The target is a DUF6081 family protein from Bacillales.

Target sequence: MNGSISFEISIRARTENTVPDDLYDGFVSLNLLDFSTGAALDFFAGNEKYASVYGILPFPGVEVPDSGQTKYFCIFTEEIDFKKREFNTYKIIYHRGKDEVVFLVNGKEVRKEANVPLKFNSFTVALGLMTEKDLSPEGSTSLHGQGIIGEWSPITITINE

Starting nanobody, numbered sequentially along the chain: QVQLQESGGGLVQAGGSLRLSCAASGSTRGIFFQGWYRQAPGKQRELLASILFADIIGYADSVKDRFTISRDNAKNTVYLQINSLKPEDTAVYYCNSLKFKGDDGFQEYWGQGTQVTVSS

All structures and outcomes here are computed predictions; no binding was measured.

## Mutant 1

Q: What does G30E/F100V do to the starting nanobody?

A: Predicted affinity decreases. The binder's Phe100 lies against target Tyr24, Phe27, Phe44, Phe73 and Ile75, whereas valine reaches only Tyr24 and Ile75. The new Glu30 gains a backbone hydrogen bond to target Glu132. Lost aromatic packing may outweigh that gain, though the two substitutions cannot be separated.

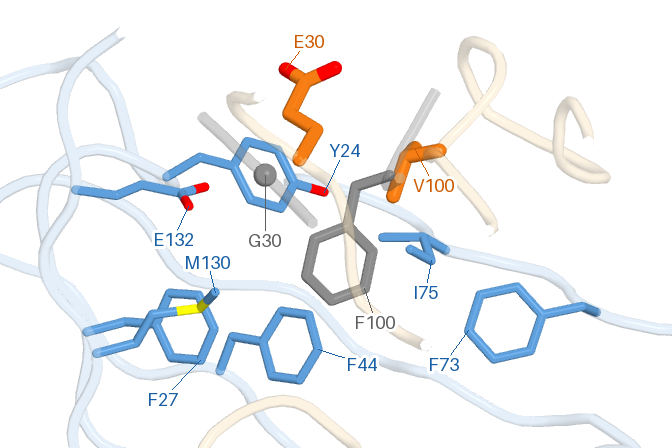
G30E/F100V near target Tyr24, Phe44 and Glu132, with old side chains gray, new ones orange and target residues blue. Only one of the repeated predictions is pictured each time, with dashes for its possible hydrogen bonds; the text follows the consensus of the predictions, so the two can differ.

## Mutant 2

Q: How does R29L/I31F fare?

A: It is predicted to bind more weakly. In CDR1, Arg29 makes a salt bridge with target Asp22 and touches Tyr24, Asp25 and Glu132; leucine holds no lasting contact. Binder Phe31 settles against target Met130 and Glu132, and the nanobody shifts. Leucine plausibly suits this acidic patch poorly.

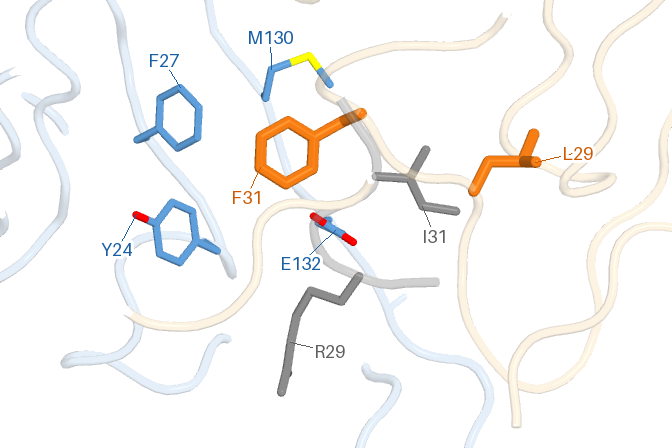
R29L/I31F near target Tyr24, Met130 and Glu132, with the old binder overlaid on the new pose.

## Mutant 3

Q: And R29Y/F100V?

A: Predicted affinity decreases sharply. Binder Tyr29 hydrogen-bonds to target Asp22 but cannot form the salt bridge, and Val100 touches only target Ile75. Giving up charge pairing and aromatic packing together probably compounds the cost.

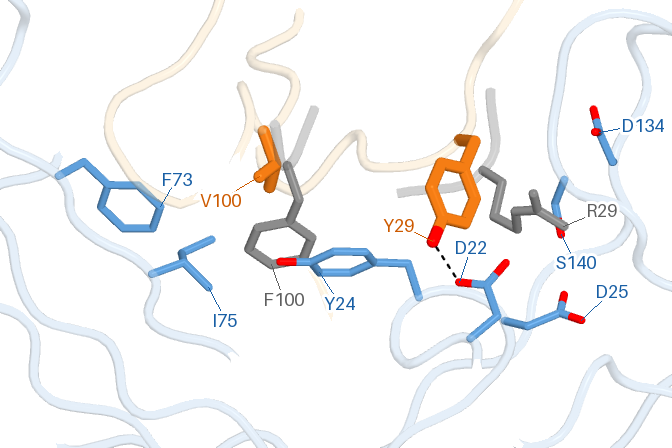
R29Y/F100V beside target Asp22, Tyr24 and Ile75.

## Mutant 4

Q: What comes of F53Y, in CDR2?

A: Predicted affinity is essentially unchanged. The ring leaves target Phe27, Ser29 and Met130 for Asn31, Leu57 and Phe73, keeping Phe44 and hydrogen-bonding to Asp42. The trade appears even, and the starting nanobody remains the working design.

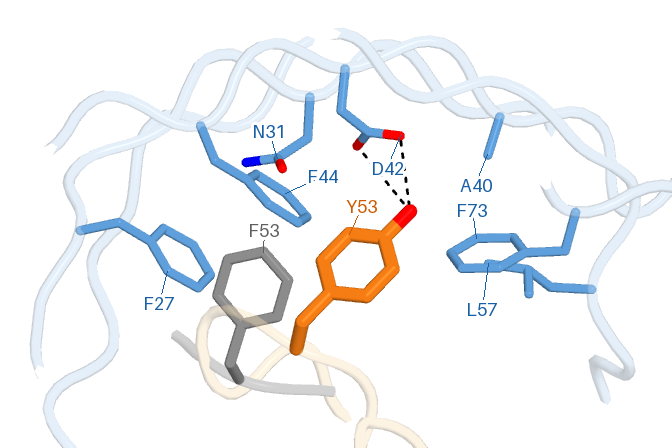
F53Y among target Asn31, Asp42 and Phe44.

## Mutant 5

Q: What about I56W, also in CDR2?

A: The mutant is predicted to bind more weakly. Tryptophan keeps isoleucine's contacts with target Phe35 and Ala126 but exchanges Leu33 for Thr124. The smaller, branched side chain may fit this hydrophobic patch better.

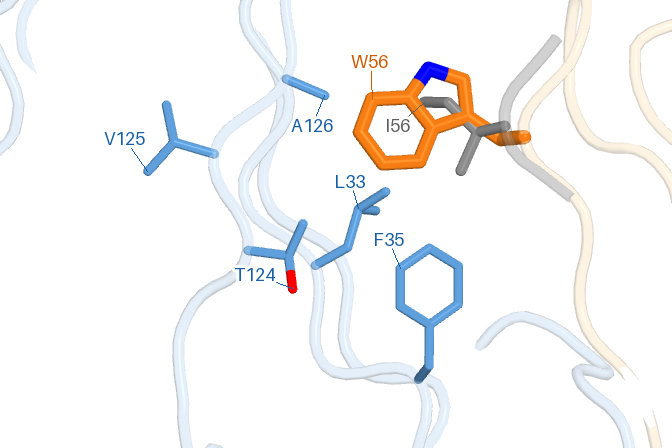
I56W beside target Leu33, Phe35 and Thr124.

## Mutant 6

Q: Where does G26I/F100L lead?

A: Predicted affinity decreases. Binder residue 26 only grazes target Leu135 either way. Leu100 retains most of phenylalanine's partners but misses target Phe27, and CDR2 loses some packing. This again suggests a preference for the ring, although position 100 never changes alone.

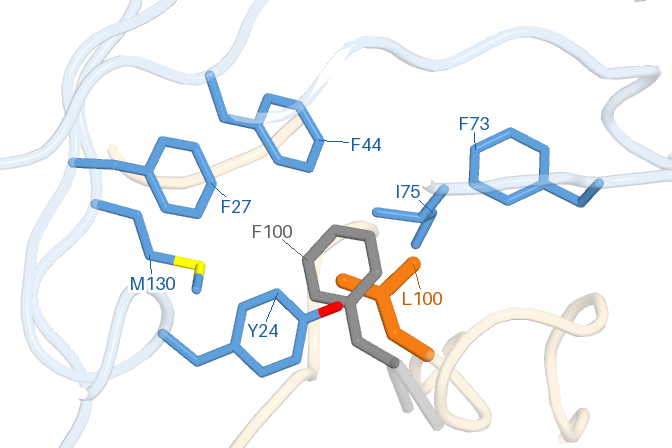
F100L among target Tyr24, Phe27, Phe44 and Phe73.

## Mutant 7

Q: What happens with F53L/G58Y?

A: Predicted affinity stays about level, and neither substitution is kept. Binder Leu53 preserves contact with target Phe27, Phe44 and Met130 but loses Ser29. Tyr58 spreads over target Phe35, Phe59 and Pro60, where glycine hardly reached. Losses in CDR3 may offset this added packing.

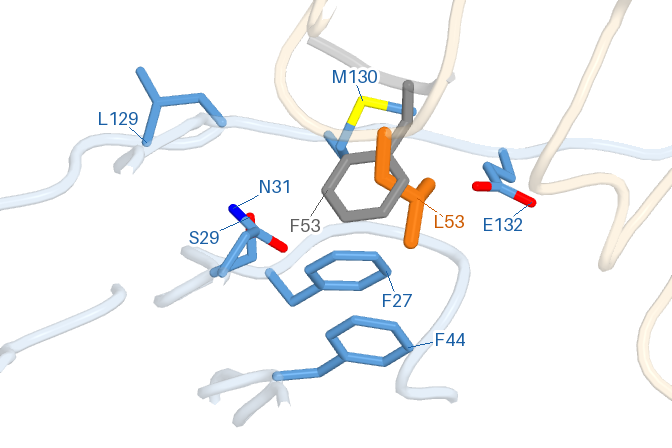
F53L beside target Phe27, Phe44 and Met130.

## Mutant 8

Q: How does R29K/F53Y compare?

A: It is predicted to bind more tightly and becomes the working design. Binder Lys29 forms salt bridges with both Asp22 and Asp25 of the target, where arginine bridged only to Asp22. Tyr53 again hydrogen-bonds to target Asp42. Because F53Y alone was neutral, lysine's fit to the acidic patch is the likely cause, alone or in concert with tyrosine.

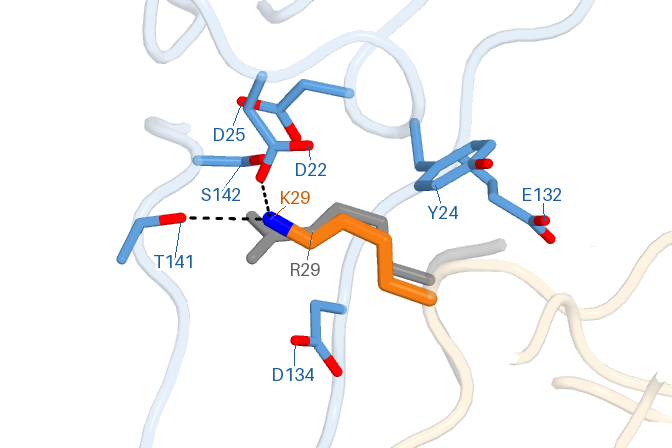
R29K near target Asp22, Asp25 and Asp134.

## Mutant 9

Q: What does swapping isomers with L52I do?

A: Predicted affinity decreases. Leu52 in CDR2 touches target Leu57 and Phe59; isoleucine keeps only Phe59, and the binder's neighboring Tyr53 also loses Leu57. Branching closer to the backbone may disturb the local fit.

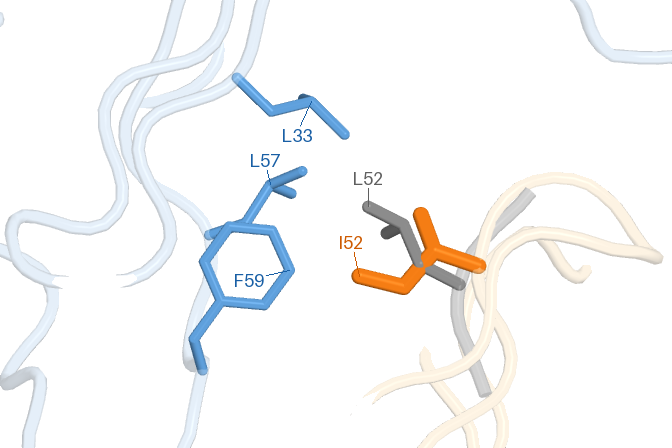
L52I beside target Leu57 and Phe59.

## Mutant 10

Q: And K101R, in CDR3?

A: Predicted affinity holds steady, so lysine stays. It has no stable target partner, and arginine merely brushes target Thr70, presumably too peripheral a contact to matter.

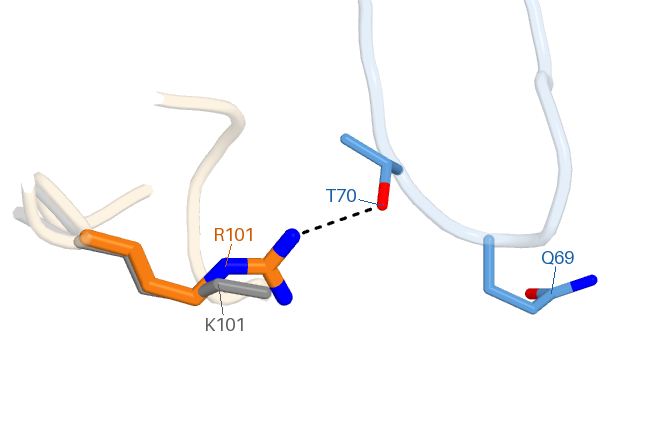
K101R near target Gln69 and Thr70.

## Mutant 11

Q: What follows from F32Y/G102E?

A: This mutant is predicted to bind much more weakly. Tyr32 in CDR1 keeps target Leu57 and Phe73. In CDR3, Glu102 hydrogen-bonds to target Thr77, where glycine skimmed Tyr24 and Ile75. Binder Tyr53 loses target Leu57, but the contacts do not explain so large a drop.

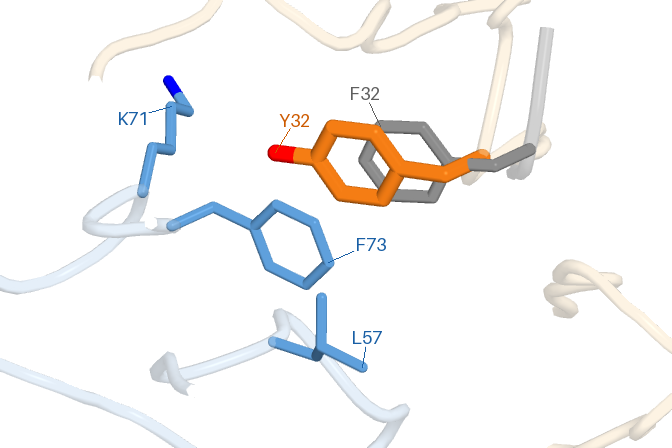
F32Y beside target Leu57 and Phe73.

## Mutant 12

Q: How about Y53I/F106Y?

A: Predicted affinity decreases. Binder Ile53 rests on target Phe27, Phe44 and Met130, without the Asp42 hydrogen bond, while residue 106 stays on target Phe73. Since Phe53 also lacked that bond yet matched tyrosine, isoleucine's shape or the new hydroxyl at 106 may matter more.

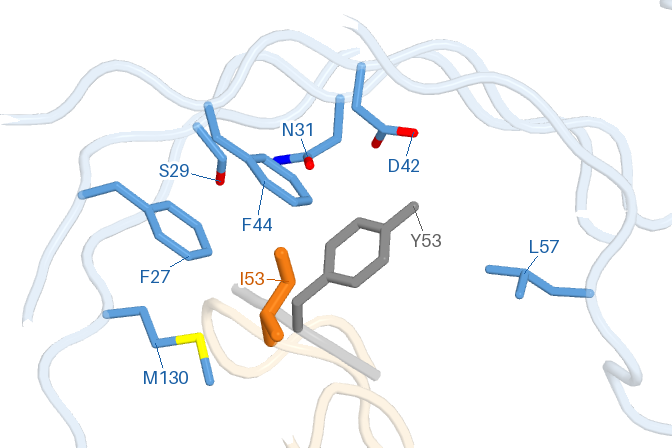
Y53I among target Phe27, Asp42 and Met130.

## Mutant 13

Q: What is the effect of T28I/F33L/F106L?

A: Predicted affinity increases, and all three enter the working design. Binder Ile28 keeps threonine's backbone hydrogen bond to target Asp134 and adds packing along Lys133 to Leu135. Binder Leu33 extends from target Pro58 to Leu57 and Phe59, while Leu106 retains target Phe73. Broader nonpolar contact may outweigh Tyr53's lost bond to target Asp42, but no single substitution can be credited.

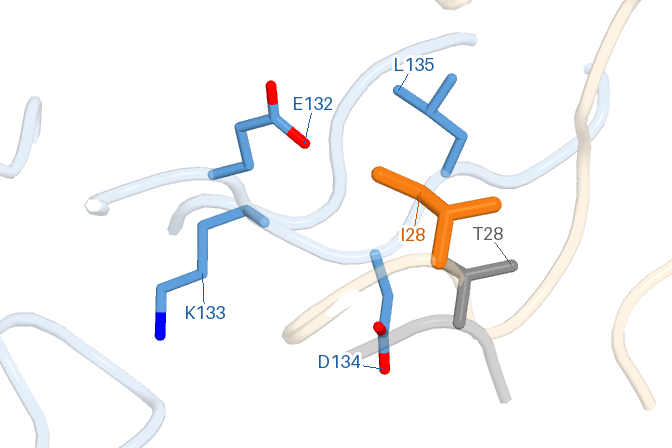
T28I alongside target Lys133, Asp134 and Leu135.

## Mutant 14

Q: What does adding a methyl group with G58A do?

A: The mutant is predicted to bind more tightly and becomes the working design. Gly58 in CDR2 scarcely reached target Pro60, whereas alanine meets target Phe35. It may fill a small hydrophobic gap; the earlier tyrosine, paired with F53L, also reached Phe35 but brought no net gain.

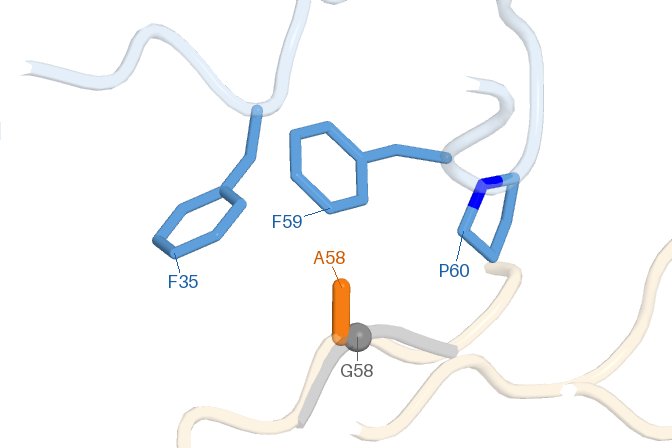
G58A near target Phe35, Phe59 and Pro60.

## Mutant 15

Q: How does F32Y/K101R/G102E fare now?

A: Predicted affinity is about the same, and the working design stands. Binder Tyr32 keeps its packing and now hydrogen-bonds to target Asp42. Arg101 grazes target Thr70, while Glu102 loses glycine's backbone bond to target Tyr24 and CDR3 finds new ones to Phe73 and Ile75. The changed background, or Arg101, may explain the contrast with mutant 11.

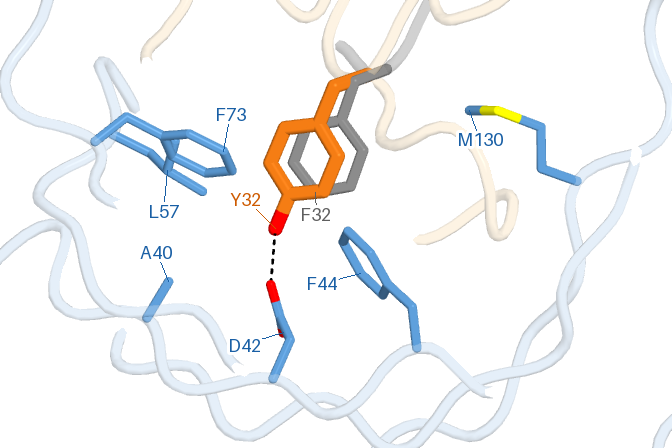
F32Y among target Asp42, Phe44 and Phe73.

## Mutant 16

Q: What about I31F/D103I?

A: It is predicted to bind more weakly. Binder residue 31 only brushes target Met130 either way. Asp103 in CDR3 hydrogen-bonds to target Tyr24 and Thr77, which isoleucine's side chain cannot do, making that loss the likelier cause.

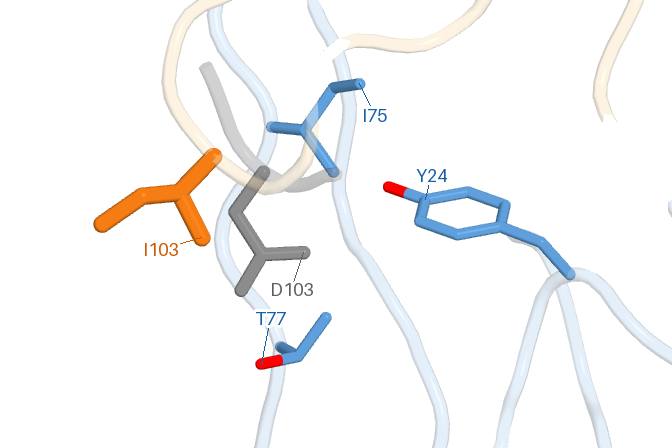
D103I near target Tyr24, Ile75 and Thr77.

## What the target favors

The best design is mutant 14, carrying T28I/R29K/F33L/F53Y/G58A/F106L. It is predicted to bind far more tightly than the starting nanobody.

Final sequence: QVQLQESGGGLVQAGGSLRLSCAASGSIKGIFLQGWYRQAPGKQRELLASILYADIIAYADSVKDRFTISRDNAKNTVYLQINSLKPEDTAVYYCNSLKFKGDDGLQEYWGQGTQVTVSS

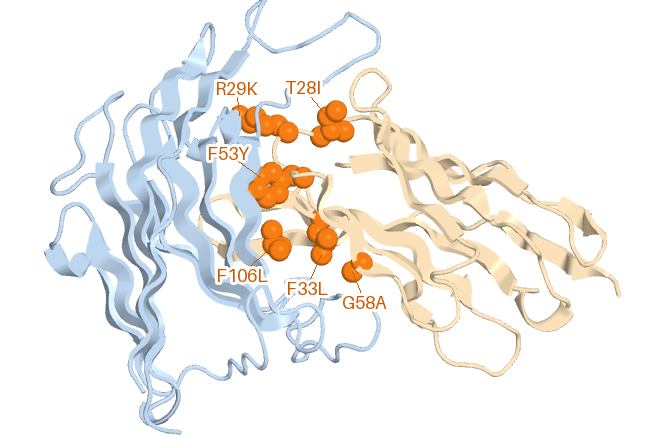
The final complex, with the target pale blue, the binder pale orange and substituted side chains as orange spheres.

The predictions favor a hydrophobic center. Binder Phe100, Phe32, Tyr53 and Leu106 together cover target Phe27, Phe44 and Phe73, with Tyr53 now hydrogen-bonding to target Ser29 and Asn31. Binder leucines 33, 47 and 98 surround target Pro58, while compact Ile56 and Ala58 meet target Phe35.

Around that center, they favor matched polar groups: binder Lys29 facing target Asp22 and Asp25, the Ile28 backbone bonding to target Asp134, Asp103 reaching target Tyr24 and Thr77, and Glu108 pairing with target Lys71.

On the binder, they disfavor tryptophan at 56 and isoleucine in place of Leu52. Combined substitutions also argue, less directly, against removing the positive charge at 29, shrinking Phe100 or making 103 nonpolar. F32Y/G102E is at best neutral and can be very costly, so its effect has to be judged in each new background.